Q: The target is a bacterial HxlR-family transcriptional regulator: MTKKDKSAYCPVDYAFQRIGGKYKGRILWYLKDGIMRYGELKRIVEGITPKMLTQTLRELESDELIRRKVYKEVPPRVEYRLSETGKELVPFIDQMRIWGEKQMALD

The starting binder is a nanobody: QVQLQESGGGLVQPGGSLRLSCAASGDVSRIIMLGWYRQSPGKQRELVATIFSDGDTNHVYSVKGRFTISRENAKNAWYLQMNSLKPEDTGVYYCHAHLRGLGESWGQGTQVTVSS

Where do they meet?

A: On a largely helical surface, where the target's W29, Y30, M36 and I44 offer nonpolar contact among its charged K32, D33, R37, E40, R43, E46 and R97. Numbering runs sequentially along each chain, without an antibody scheme. All structures and effects here are computed predictions of the interface, not measurements.

Q: What do R100Y, L102F and E104K do in the binder's CDR3?

A: They give a predicted loss, with no reliable placement on the target. The binder's R100 and E104 originally form salt bridges with target E46 and K32, while its L102 lies against target W29, Y30 and R97. Removing both charge pairs may hurt, but the three effects cannot be separated.

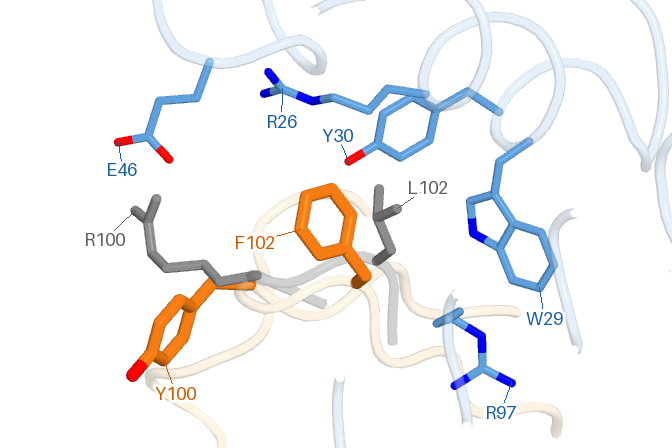
L102F and R100Y overlaid on the parent's pose near target W29, Y30 and E46, with old side chains gray, new ones orange and target residues blue. Only one of the repeated predictions is pictured each time, with dashes for its possible hydrogen bonds; the discussion ignores those that don't recur across predictions.

Q: And T50S, F52G and D56W in CDR2, with E104Y?

A: This design is predicted to be damaging, and its pose is uncertain. Glycine removes the binder's F52 ring from target E40 and R43, and neither W56 nor Y104 can keep the salt bridges to target R43 and K32.

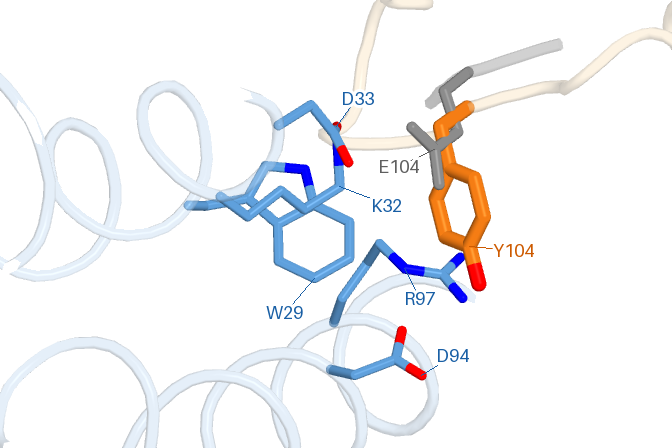
E104Y near target W29, K32 and D33.

Q: What about S53D alone?

A: It is predicted to be tolerated, but is not kept. Neither side chain at this CDR2 position touches the target consistently, though binder L102 loses contact with target R97.

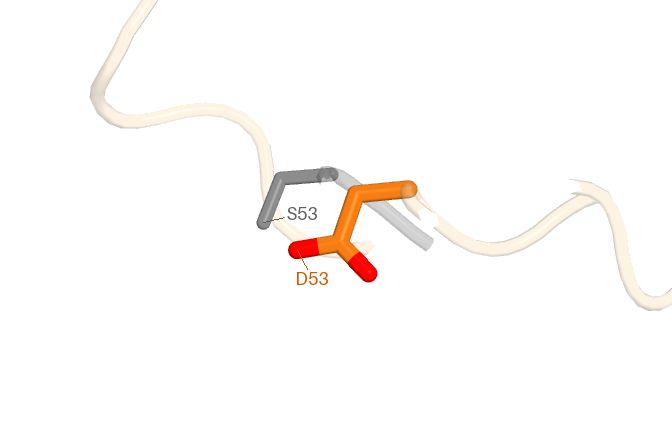
S53D, with no target residue close enough to draw.

Q: How do D56W, N58D, R100H and L102Q fare?

A: They are predicted to diminish binding, leaving no dependable pose. Two salt-bridging residues go, and a polar group replaces leucine beside the target's aromatic rings. Binder N58 hydrogen-bonds to target R37 and E40, and aspartate might be repelled by the latter.

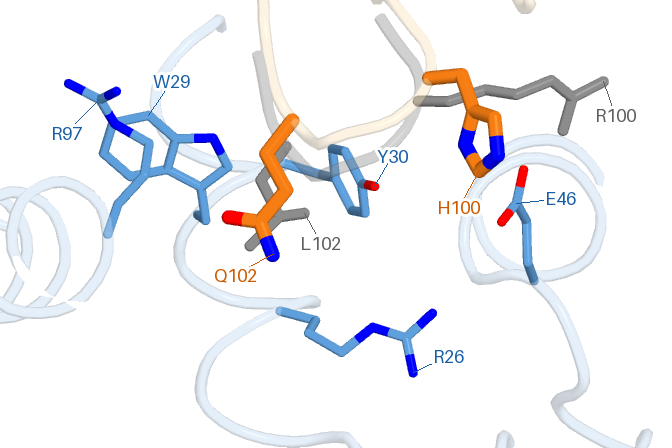
L102Q and R100H near target W29, Y30 and E46.

Q: What does L102M do?

A: It brings a large predicted gain and becomes the parent sequence. Methionine keeps leucine's contacts with target W29, Y30 and R97 and also reaches R26, so its longer, flexible chain probably fits this patch better. That comes despite losing a backbone hydrogen bond to target W29, binder M33's contact with target I44, and binder R100's salt bridge.

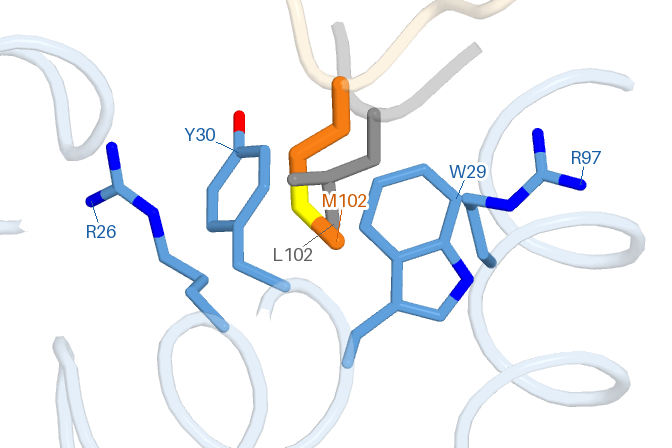
L102M among target R26, W29, Y30 and R97.

Q: And F52I?

A: The prediction is essentially unchanged, so the parent sequence stays. Isoleucine keeps contact with target R43 but not E40. Among other shifts, binder S53 gains a hydrogen bond to target R43 and binder R100 regains its salt bridge, while binder D56 loses its own. These may roughly cancel.

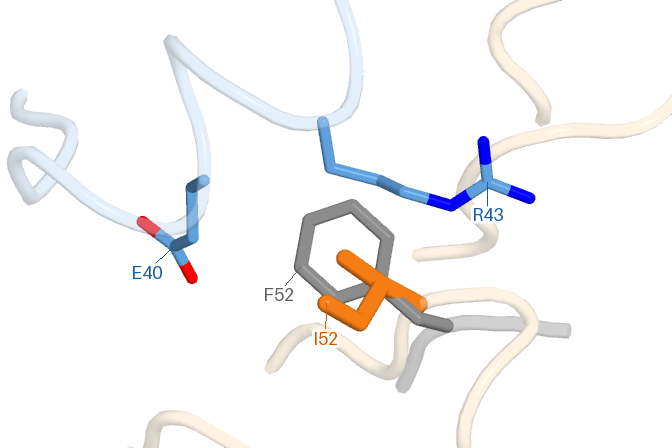
F52I beside target E40 and R43.

Q: What happens with T50R, N58D and M102W?

A: A large predicted loss follows, and the binder has no settled position. The mutations disturb hydrogen bonds from binder T50 and N58 to target E40, and put a rigid double ring in methionine's place. Crowding is plausible but unproven.

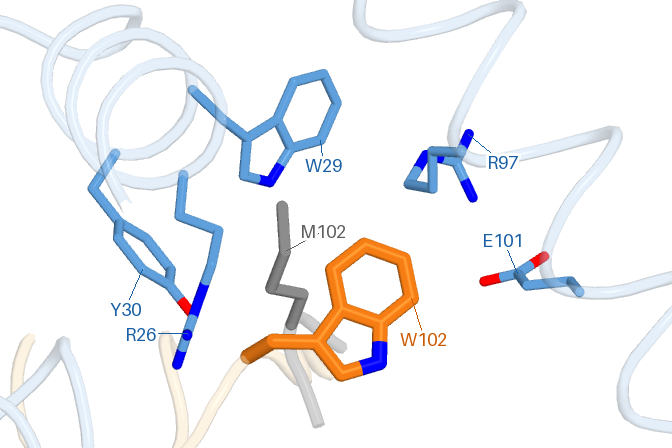
M102W near target R26, W29, Y30 and R97.

Q: What about G103E in CDR3?

A: It is predicted to be neutral and is not carried forward. Glycine only grazes target W29. Glutamate sits near the like-charged target E101 without evident cost, while binder M33 regains contact with target I44.

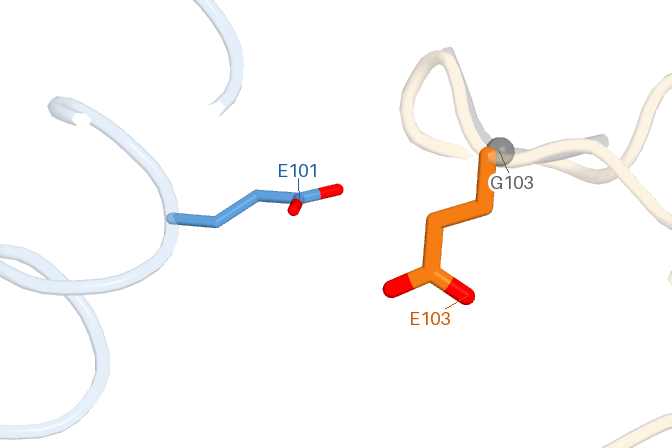
G103E near target E101.

Q: How about I32L in CDR1, with F52I, T57P and G103K?

A: Together they are predicted to boost binding, and they form the new parent sequence. Binder L32 adds target E46 to its I44 contact, and I52 lies against target E40 and R43. Binder P57 has no consistent contact, and K103 just brushes target E101. Binder M33 gains contacts and R100 recovers its salt bridge, while D56 loses its own and N58 loses a hydrogen bond. F52I was neutral alone, and no single mutation can be credited.

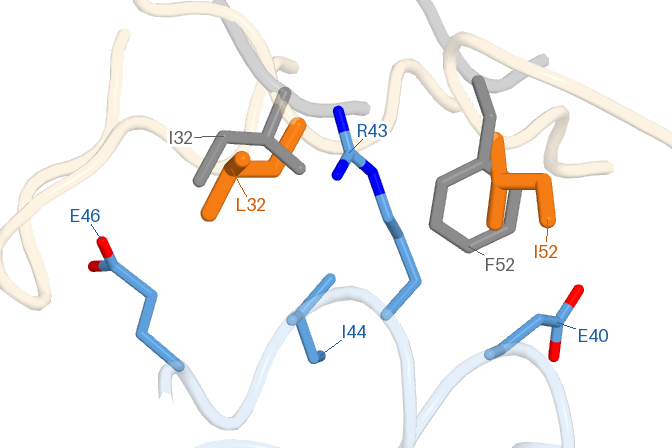
F52I and I32L beside target E40, R43, I44 and E46.

Q: What comes of L32Y, D54V, D56N and E104R?

A: They are predicted to be severely damaging, with no trustworthy pose. Binder D54 and D56 make little contact in the parent. Likelier causes are tyrosine's bulk near target I44, or arginine facing target K32 where glutamate made a salt bridge.

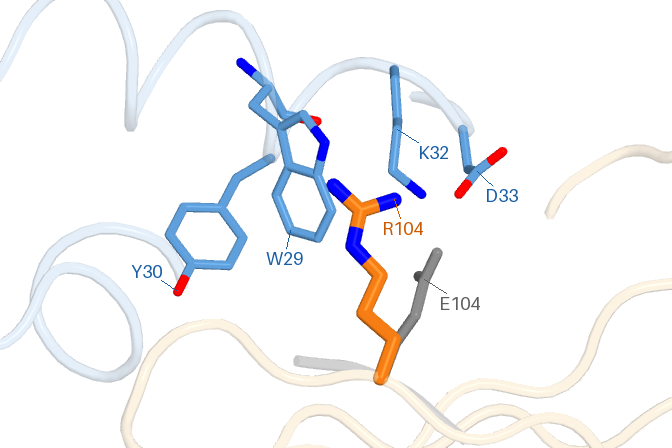
E104R overlaid on the parent's pose near target W29, K32 and D33.

Q: And G101L in CDR3?

A: It makes no appreciable predicted difference, and the parent sequence stands. Both residues hydrogen-bond to target E46 through the backbone, which needs no particular side chain.

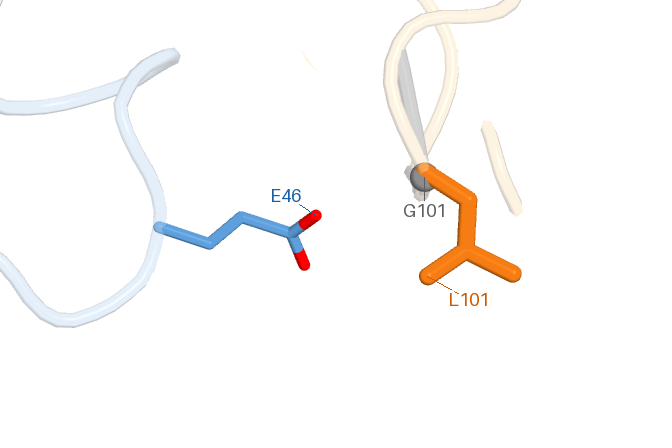
G101L beside target E46.

Q: What do D54F, N58Q, H59R and M102P do?

A: The predicted loss is large, and the docking is unresolved. The three CDR2 residues only skim the target in the parent. Proline at binder position 102 is a natural suspect, since it lacks methionine's reach and constrains the loop, but it is not tested alone.

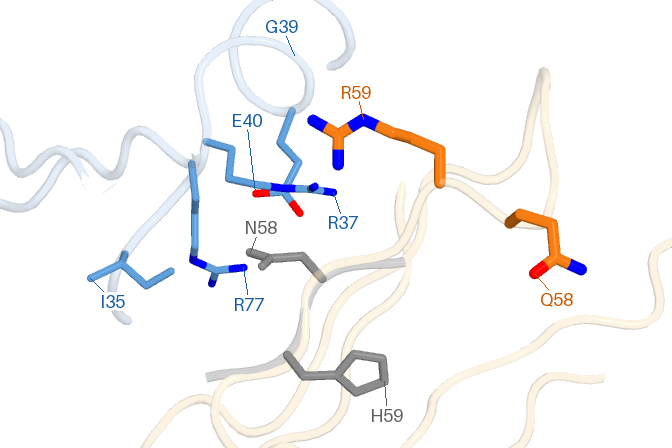
H59R and N58Q overlaid on the parent's pose near target R37, E40 and R77.

Q: What about I31H, D56N and R100Q?

A: These are predicted to diminish binding sharply. Binder Q100 still touches target E46 but cannot form arginine's salt bridge. Binder position 31 loses a faint contact with target R43, and position 56 has no steady contact either way. The lost charge pair may contribute, but L102M gained without it, so the contacts do not fully explain the drop.

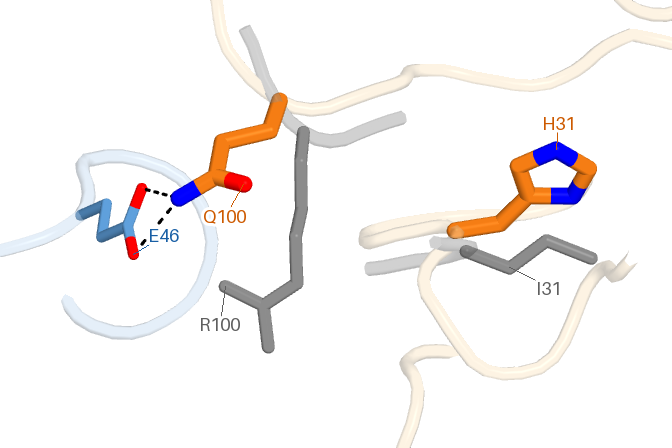
R100Q and I31H with target E46.

Q: How do I52Q, N58Y and M102Y fare?

A: They are predicted to be very damaging, and no clear pose emerges. Binder position 52 loses its nonpolar side chain against target E40 and R43, and rings arrive at positions 58 and 102. Tyrosine may fit methionine's site poorly, though the causes are entangled.

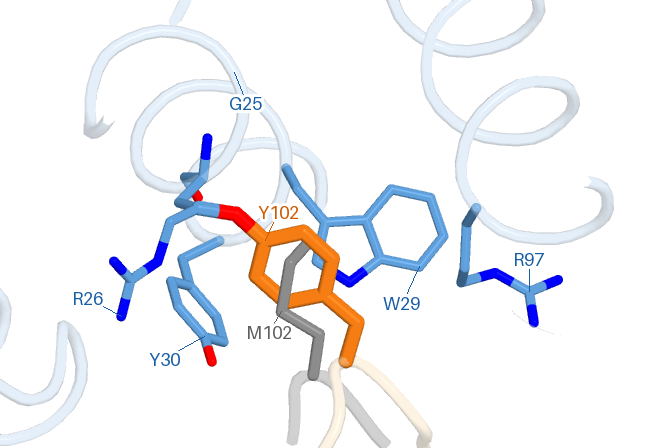
M102Y near target R26, W29, Y30 and R97.

Q: And I52Y, S53D, D54N and P57T, all in CDR2?

A: The result is a predicted loss. Binder Y52 keeps the contacts with target E40 and R43, while N54 leans on that arginine and D56 regains its salt bridge to it. However, binder M33 and T50 lose their contact and hydrogen bond with target E40, which may outweigh those additions.

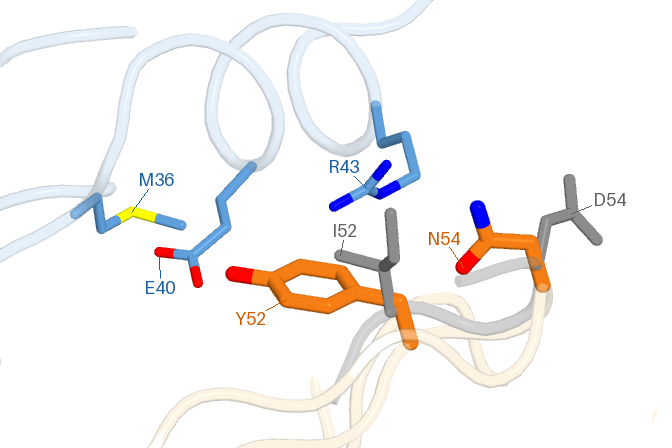
I52Y and D54N near target M36, E40 and R43.

Q: What do N58P, H98V and G101L do?

A: The combination is predicted to be advantageous and becomes the parent sequence. The pose shifts, and binder V98 adds target D33 to histidine's W29 and Y30 contacts. Binder Y37 now hydrogen-bonds to target D33, and I52 reaches target M36. Binder P58 and L101 make only marginal contact, the latter losing its backbone bond to target E46. Compact valine may permit the new seating, but its effect is not isolated.

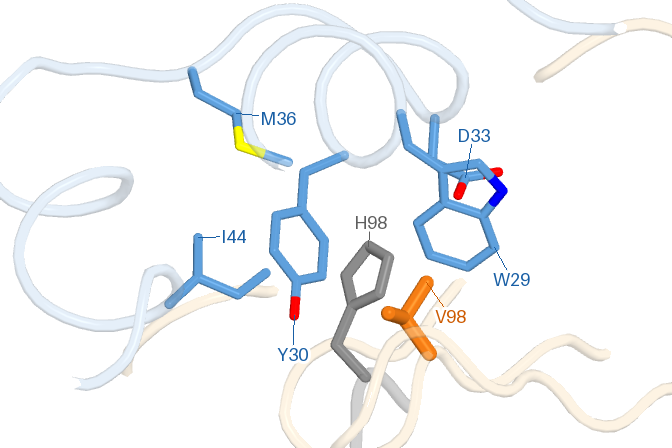
H98V among target W29, Y30, D33, M36 and I44.

Q: What about P58I, M102R and E104R?

A: They bring a steep predicted loss, with no credible pose. Binder P58 hardly contacts the target, but the two arginines add positive charge near target R26, R97 and K32. Repulsion and the lost K32 salt bridge are plausible causes.

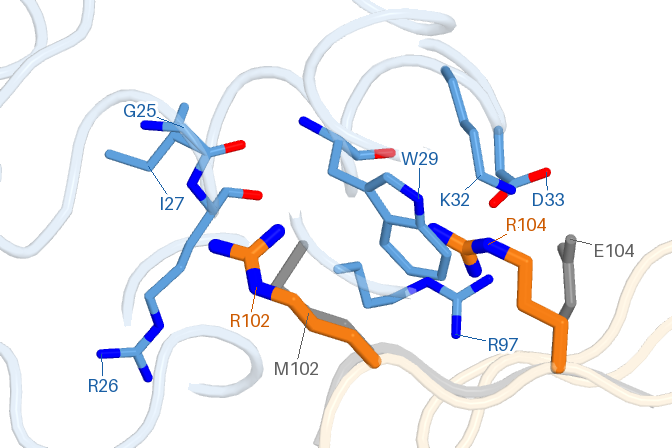
M102R and E104R overlaid on the parent's pose near target R26, W29, K32 and R97.

Q: Which design is best overall?

A: The one carrying I32L, F52I, T57P, N58P, H98V, G101L, L102M and G103K. It has a confidently modelled interface and a large predicted gain over the start.

Its sequence is: QVQLQESGGGLVQPGGSLRLSCAASGDVSRILMLGWYRQSPGKQRELVATIISDGDPPHVYSVKGRFTISRENAKNAWYLQMNSLKPEDTGVYYCHAVLRLMKESWGQGTQVTVSS

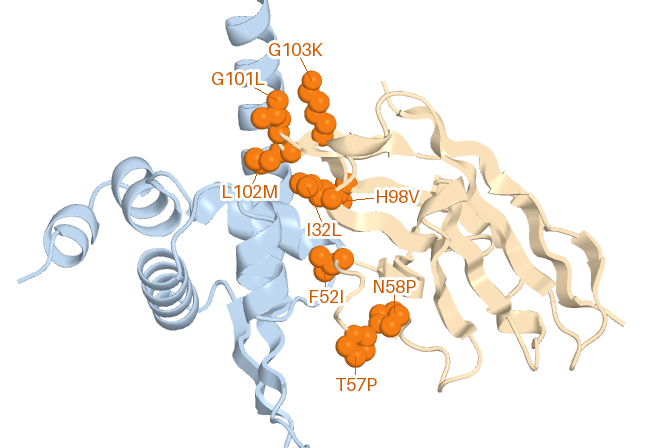
The final complex, with the target pale blue, the binder pale orange and side chains that differ from the start as orange spheres.

Q: What does this target want from a binder?

A: The predictions most clearly favor a flexible, nonpolar methionine at binder position 102, against target R26, W29 and R97. The best design also uses aliphatic side chains at binder positions 32, 33, 52 and 98 to cover target I44, M36, W29 and Y30. Polar contacts surround these: binder E104 pairs with target K32, binder D56 with target R43, and binder Y37 with target D33. Binder P57, H59 and Y61 meet the target's I35 to E40 stretch through hydrogen bonds and close contact.

The predictions favor keeping position 104 acidic and avoiding rings, proline or strongly polar side chains at 102, although those warnings come only from combined mutations. Binder positions 53, 101 and 103 appear more forgiving, each tolerating a single substitution.